Changing an antibody Fv against a bacterial MmcQ/YjbR protein

The target was a bacterial DNA-binding protein of the MmcQ/YjbR family.

Target sequence: MEVDFFREYCLSKGNTTESQPFGFDNVVFKLGKKIFAILSFSDYNPTCNLKCSPEFALELREKYPQVKPGYHMNKQHWNTLELNTGLGDEIILELIDHSYTLIANSLSKSERIELGI

Starting Fv, numbered sequentially along each chain: VH: EVQLQESGPSLVKPSQTLSLTCSVTGDSILSYWWSWIRKFPGNKLEYMGYIDSNGDTLYHPSLKSRISITRDTSKNQHYLQLSSVTTEDTATYYCANDGMEYWGEGTLVTVSA VL: DIVLTQSPATLSVTPGDSVSLSCRASQSVDKRLHWYQQKSHESPRLLIRHAFWSISGIPSRFSGSGSGTDFTLSINSVETEDFGMYFCQQRTLSSSTFGGGTKLEIK

Folding the sequences together gives this model.
């Protein structure tokens, strides 16, 4: 998956913001103040970090060698995916949606009010 | 909204240390990497360096012997120190986050006898 | 050091003209090239990151293109508010440099 398409898909989710808080080669996508995706291309082989339920994360890591425990993130709840190593675009999009949904479901009532949702 | 404001003396004598403060409101300074940029007379921009979320720094090679970027998390501020200044250090100094999304208003520092 | 050469140094145009500003790098920066606008008495403003990524709140008449060593900022139908300085910047973890700038001025 091209990094440009990954970025556009994340931004198409509702109430998404983009920033580069942690260096030049990392892009952070948030719902409100919570991160749902990190795009990294510091090593020229782009990766992403996505939140995942612990059960589903274990299934994905067993099925796909491209899905690894979260790099610099909680390894039970975050996966690191390589974007250019044959993991299909449809699977990556599903995992973006899964991460977004987990973060959306974790918002408090006050956080939802701040976002207008 | 993250907001940045530079403060410090507008006039510094040659051989002294230039010291500037960047005050951050709207978020914690630990949430970002922070940079200093200066603009010389004649519209030339120079990236001076950054401090990361761990407190580690990287500096422009031409400044490495004279520059220090530090922070005080309790005040939500980060600082620039430039030692042994000359008239060639006369510039407008900006603080910014390292994604360059948020900039201070800039402060003109004149180095003159 | 990676040197960025911007051309032309000054560009005089009439509002409504479409223009292109050039930035050339001394070695490949891939797509790690960013564009800024600075008007008189203002701070720099990020227009384009990573060669062509649009920024929320920036008018769509601004677009970027290029990869490697040759980059272009395009302004489709210049407005009076667009006059000022334009800078390119390359950024890596270990290095960041700015171009010398292009002044966009009224003809």
């Amino acid at each position: 998956m091209e990094v440009d398409f990954f970025r556009e898909y994340c931004l198409s989710k509702g109430n998404t913001t983009e920033s580069q808080p942690f260096g030049f080669d990392n892009v952070v996508f948030k719902l409100g103040k919570k991160i749902f995706a990190i795009l990294s291309f510091s090593d020229y082989n782009p990766t992403c970090n996505l939140k995942c339920s612990p059960e589903f994360a274990l299934e994905l890591r067993e099925k796909y060698p491209q899905v690894k425990p979260g790099y610099h993130m909680n390894k039970q709840h975050w996966n690191t995916l390589e974007l250019n190593t044959g993991l299909g675009d449809e699977i990556i999009l599903e995992l973006i949606d899964h991460s977004y949904t987990l973060i959306a479901n974790s918002l408090s009532k006050s956080e939802r009010i701040e976002l207008g949702i | 909204e993250v907001q940045l404001q530079e403060s410090g003396p507008s006039l510094v004598k040659p051989s002294q240390t230039l010291s500037l403060t960047c005050s951050v409101t709207g978020d914690s300074i630990l949430s970002y990497w922070w940079s200093w940029i200066r603009k010389f007379p004649g519209n030339k921009l120079e990236y001076m360096g950054y401090i990361d979320s761990n407190g580690d720094t990287l500096y422009h090679p031409s400044l490495k012997s004279r520059i220090s970027i530090t922070r005080d998390t309790s005040k939500n501020q980060h600082y620039l120190q430039l030692s042994s200044v000359t008239t060639e250090d006369t510039a407008t100094y900006y603080c910014a986050n390292d994604g360059m999304e948020y900039w201070g208003e800039g402060t003109l520092v004149t180095v003159s006898a | 050091d990676i040197v960025l050469t911007q051309s032309p140094a000054t560009l005089s145009v009439t509002p409504g003209d479409s223009v292109s500003l050039s930035c050339r790098a001394s070695q490949s920066v891939d797509k790690r090239l960013h564009w800024y606008q600075q008007k008189s008495h203002e701070s720099p403003r990020l227009l384009i990151r990573h060669a062509f990524w649009s920024i929320s709140g920036i008018p769509s008449r601004f677009s970027g293109s290029g990869s490697g060593t040759d980059f272009t900022l395009s302004i489709n139908s210049v407005e009076t508010e667009d006059f000022g300085m334009y800078f390119c910047q390359q950024r890596t973890l270990s290095s960041s440099t700015f171009g010398g700038g292009t002044k966009l001025e009224i003809k």

All structures and effects on binding were computed rather than measured, with each outcome reflecting how a structure prediction model rated the interface.

The first mutant, heavy-chain W33→Y in CDR-H1, ranked about level with the starting design, which remained the reference. Tyrosine kept the backbone hydrogen bond to target P21 and the packing against target F22, but lost contact with target G23. A bond between backbones needs no particular side chain, which may explain why the smaller ring was tolerated.

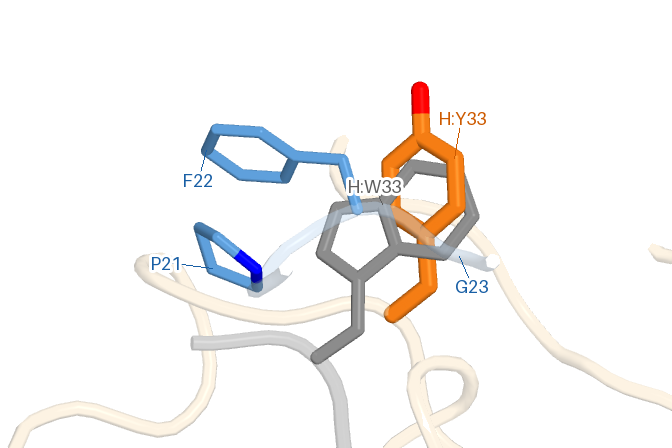
Heavy-chain W33→Y beside target P21, F22 and G23, with the old side chain gray, the new one orange and target residues blue. The close-ups each come from a single predicted structure, whose polar contacts are dashed; the text counts only contacts that most of the models share.

Heavy-chain Y32→T/G99→R with light-chain F52→D made predicted binding far weaker. In the reference, the two aromatic rings rested on target P21 and D4 respectively, and the CDR-H3 glycine grazed target Q20. The mutant could not be placed reliably. Lost ring packing or crowding by arginine could have been responsible.

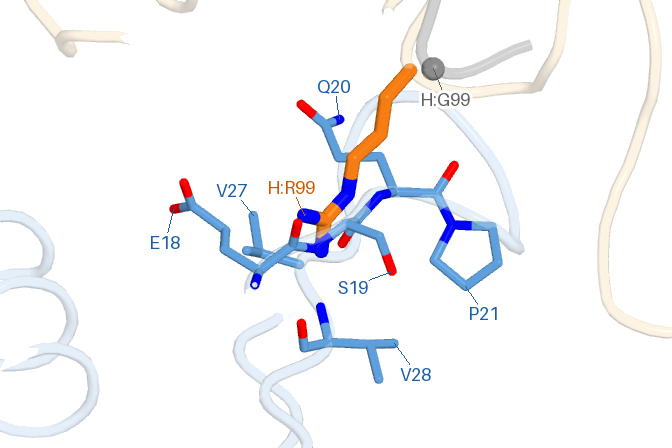
Heavy-chain G99→R, overlaid on the reference pose near target Q20, P21 and V27.

Heavy-chain Y50→V in CDR-H2 was predicted to be harmless, but offered no gain and was not kept. Neither residue made a consistent contact with the target. Light-chain H50 lost its hydrogen bond to target Q20 at no apparent cost.

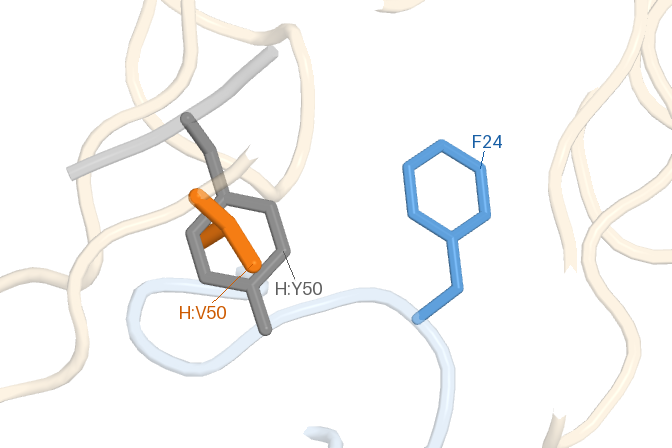
Heavy-chain Y50→V with target F24.

Heavy-chain Y32→K/E101→L with light-chain L93→I ranked far worse and gave no dependable binding mode. The heavy-chain changes removed the ring on target P21 and a CDR-H3 carboxylate bonded to the backbone of target Q20. They seemed likelier causes than the conservative light-chain change, whose position had no stable contact.

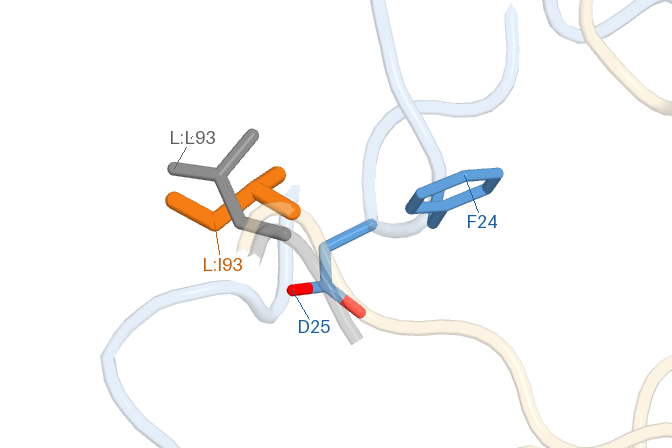
Light-chain L93→I, overlaid on the reference pose near target F24 and D25.

With heavy-chain W33→Y and light-chain D30→E/R49→K, the modelled interaction got much weaker and its geometry became uncertain. The heavy-chain change had been tolerated alone, and light-chain D30 lacked a regular partner. Suspicion therefore fell on light-chain R49, a framework residue that lay against target Q20 and hydrogen-bonded to it. Lysine retains the charge but lacks the flat guanidinium group, although this change was not isolated.

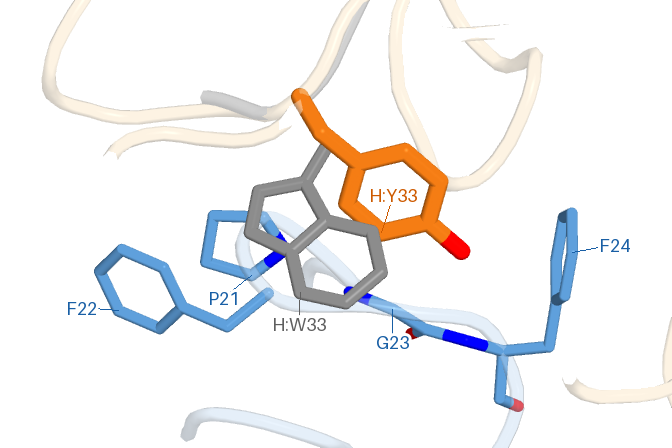
Heavy-chain W33→Y, superimposed on the reference pose beside target P21 to F24.

Heavy-chain E101→L alone was far inferior by the score, leaving no convincing complex. Glutamate had packed against target S19 and hydrogen-bonded to the backbone of target Q20. A leucine side chain cannot make that bond, which suggested a need for a polar acceptor here. This change could also account for the result of the earlier triple mutant containing it.

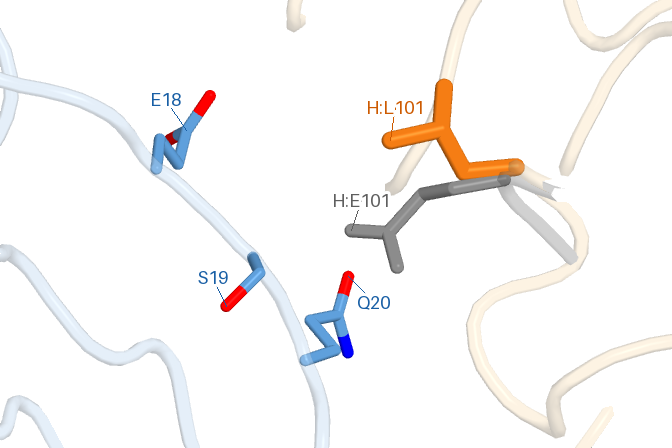
Heavy-chain E101→L, overlaid on the reference pose near target E18, S19 and Q20.

Heavy-chain N97→A in CDR-H3 left predicted binding essentially unchanged and was not adopted. Asparagine had only brushed target Q20, so alanine probably gave up little. Elsewhere, light-chain R32 gained a salt bridge to target D43.

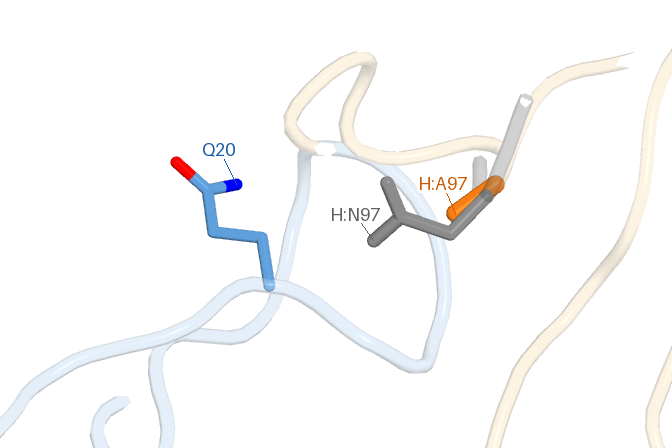
Heavy-chain N97→A with target Q20.

Light-chain W53→E in CDR-L2 was predicted to be very harmful. Tryptophan had covered target R7, V27 and F41 and hydrogen-bonded to target D4, whereas the mutant found no settled position. Glutamate presumably lacked the surface to cover the hydrophobic residues, and its charge may have repelled target D4.

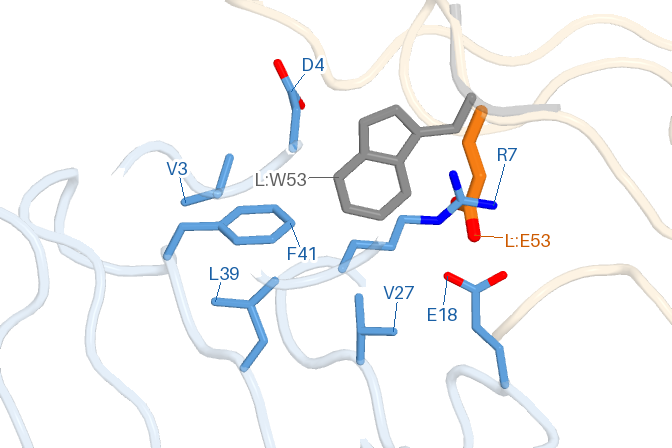
Light-chain W53→E, superimposed on the reference pose among target D4, R7, V27 and F41.

Heavy-chain E101→D ranked better and became the reference. Aspartate preserved both the packing on target S19 and the bond to the backbone of target Q20. Heavy-chain N97 now also bonded to that backbone, while light-chain R32 lost its bond to the backbone of target F41. The shorter side chain may have drawn CDR-H3 closer while keeping the carboxylate that leucine lacked.

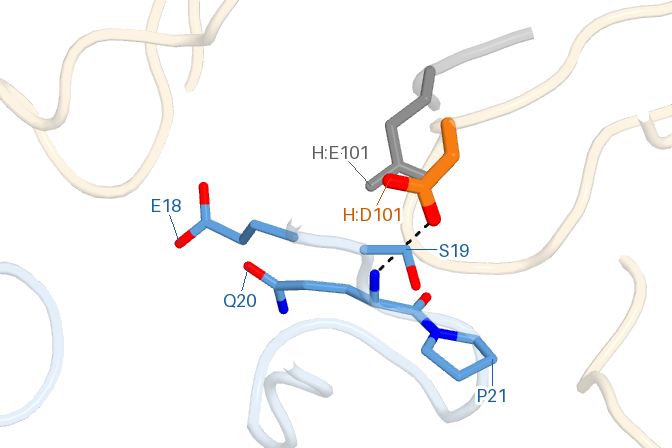
Heavy-chain E101→D beside target E18 to P21.

Against this new reference, light-chain R32→S/R49→H/W53→E made predicted binding far weaker, with no reliable placement. It replaced the residues that supplied a salt bridge to target D25, a hydrogen bond to target Q20 and the cover over target V27 and F41. The tryptophan change had already been damaging alone, so the cost of losing either arginine remained unknown.

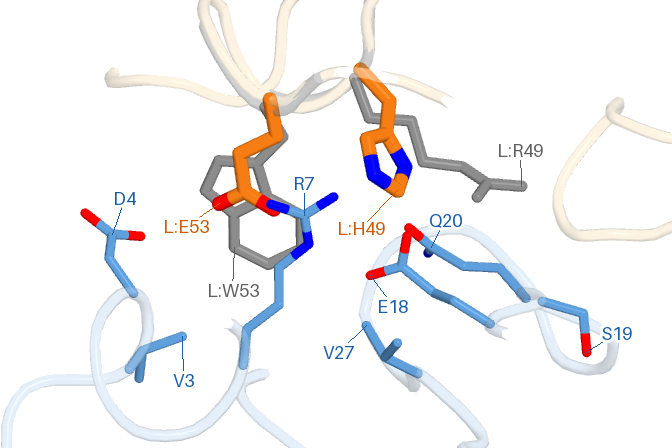
Light-chain R49→H/W53→E, overlaid on the reference pose near target D4, R7, Q20 and V27.

Light-chain H50→Y/W53→Y/R91→H ranked much worse, and the model could not settle on a complex. Light-chain H50 had bonded to target Q20 and the backbone of target F24, and packed against target F24 and F41. Light-chain R91 in CDR-L3 had also leaned on target F24. Aromatic replacements evidently did not suffice, but these changes could not be separated from the loss of tryptophan.

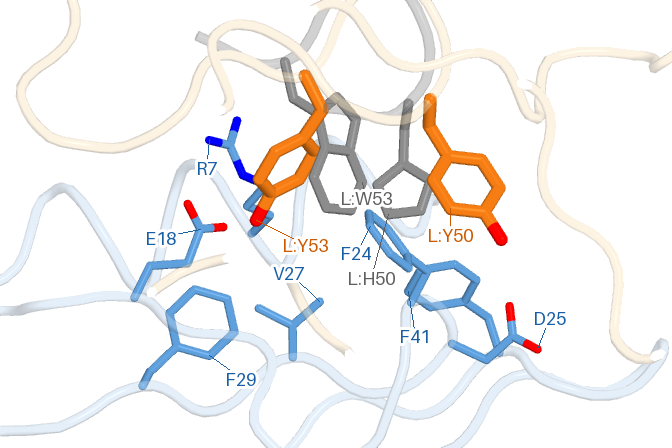
Light-chain H50→Y/W53→Y, superimposed on the reference pose near target R7, F24, V27 and F41.

Heavy-chain G99→L with light-chain F52→S/W53→F was greatly inferior by the score and had no well-defined orientation. The glycine had lightly touched target Q20, G23 and F24, where leucine may not have fitted. Phenylalanine also lacks the ring NH with which tryptophan could bond to target D4, and serine removed a ring resting on that same residue. Any of these might have contributed.

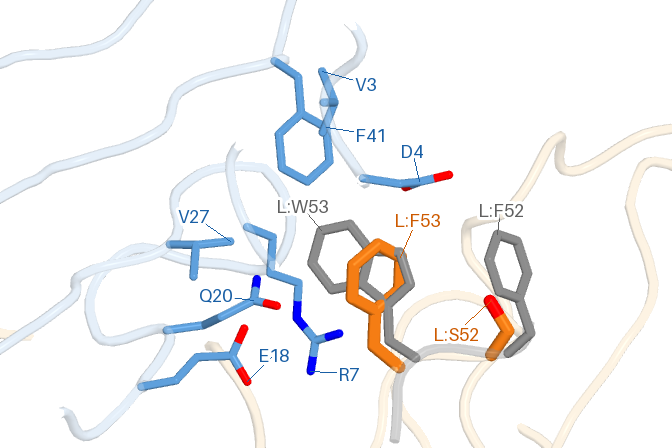
Light-chain F52→S/W53→F, overlaid on the reference pose near target D4, R7, V27 and F41.

For heavy-chain Y32→F/G99→R with light-chain F52→K, the modelled interaction got far weaker, leaving the new contacts unresolved. Phenylalanine retained a ring that could meet target P21, and lysine might have suited acidic target D4. Arginine in place of the CDR-H3 glycine was thus a plausible cause, though an unproven one.

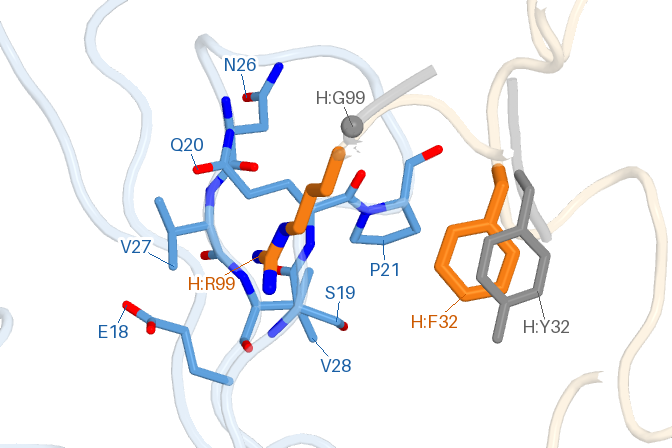
Heavy-chain Y32→F/G99→R, superimposed on the reference pose near target Q20, P21 and V27.

Heavy-chain S31→P was predicted to be strongly harmful and yielded no trustworthy complex. Serine had made only glancing contact with target P21 and F22, so lost contacts did not explain the result. Proline restricts the backbone and may have distorted CDR-H1 just before heavy-chain Y32 and W33.

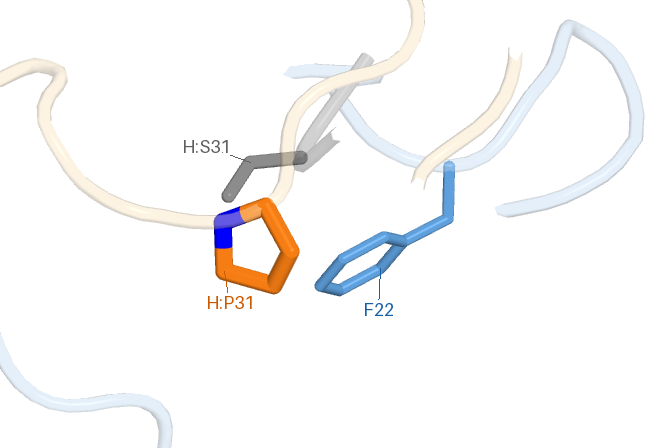
Heavy-chain S31→P with target F22.

Heavy-chain Y32→I ranked far worse, and its position on the target was uncertain. Tyrosine had lain against target P21. Flat aromatic faces pack well on proline rings, an arrangement that branched isoleucine probably could not reproduce despite being hydrophobic.

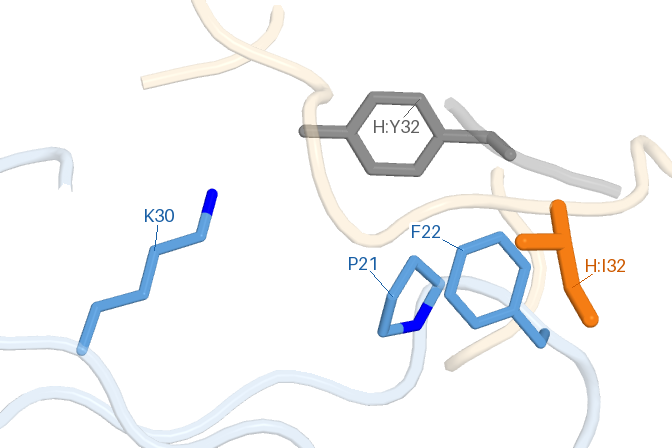
Heavy-chain Y32→I, overlaid on the reference pose near target P21, F22 and K30.

Heavy-chain D98→T in CDR-H3 made predicted binding stronger and was carried forward. Like aspartate, threonine packed against target G23 and bonded to its backbone, but it also reached target F24. That ring gained heavy-chain Y47 and Y50 as partners and lost heavy-chain M100 and light-chain H34. Light-chain R32 regained its bond to the backbone of target F41, while light-chain H50 lost its bond to target Q20. A neutral, methyl-bearing residue probably suited the phenyl ring better than a carboxylate did.

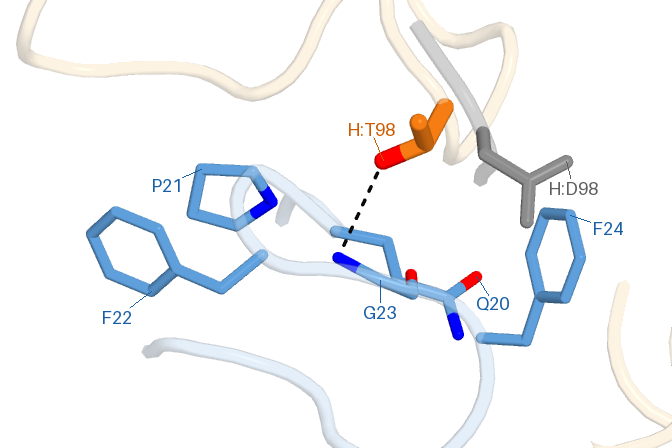
Heavy-chain D98→T beside target Q20 to F24.

Light-chain D30→S/F52→N/L93→R, added to that reference, was predicted to be helpful and was kept. Serine in CDR-L1 hydrogen-bonded to target D43, whereas aspartate had made no lasting contact and may have been repelled. Asparagine only grazed target D4, and arginine only grazed target F24 and D25, replacing firmer packing on target D4 and D25. A more positive binder may have suited this acidic surface, but no single change could be credited.

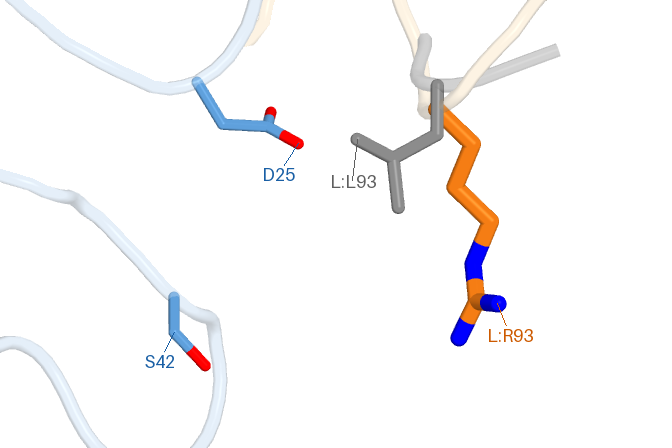
Light-chain L93→R with target D25 and S42.

The best design therefore combined heavy-chain D98→T/E101→D with light-chain D30→S/F52→N/L93→R, and it ranked far better than the start, with a confidently predicted interface.

Final Fv: VH: EVQLQESGPSLVKPSQTLSLTCSVTGDSILSYWWSWIRKFPGNKLEYMGYIDSNGDTLYHPSLKSRISITRDTSKNQHYLQLSSVTTEDTATYYCANTGMDYWGEGTLVTVSA VL: DIVLTQSPATLSVTPGDSVSLSCRASQSVSKRLHWYQQKSHESPRLLIRHANWSISGIPSRFSGSGSGTDFTLSINSVETEDFGMYFCQQRTRSSSTFGGGTKLEIK

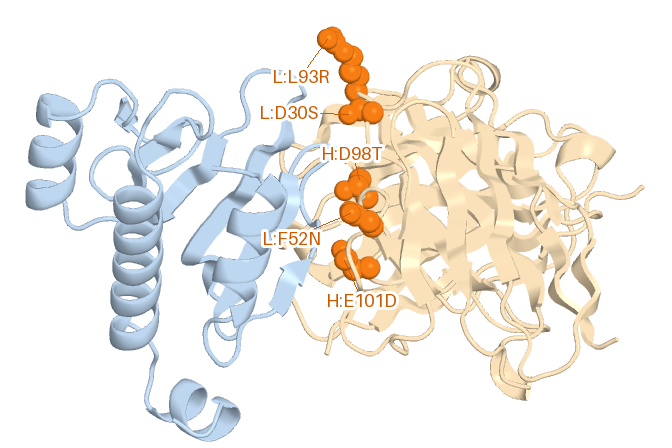
The whole final complex, with the target pale blue, the binder pale orange and side chains that differ from the start as orange spheres.

Overall, the predictions favored a binder that gripped the target loop from Q20 to F24 through hydrogen bonds to its backbone and aromatic packing. On the heavy chain, this meant a ring at position 32 against target P21, tryptophan or tyrosine at 33 against target F22, threonine at 98 beside target G23, and a short carboxylate at 101. Heavy-chain N97, G99 and D101 all bonded to the backbone of target Q20 in the final model, while heavy-chain Y47 and Y50 and light-chain R91 and S96 surrounded target F24.

On the light chain, the predictions favored tryptophan at 53 over target R7, V27 and F41. The best design also met the target's acids with basic or neutral polar groups: light-chain R32 paired with target D25 and D43, light-chain R49 with target E18, and light-chain S30 with target D43. The clearest things to avoid were proline at heavy-chain 31, aliphatic replacements at heavy-chain 32 and 101, and glutamate at light-chain 53. Bulk at heavy-chain 99, smaller rings at light-chain 53 and replacement of light-chain R49 also looked unfavorable, though only on the evidence of combined changes.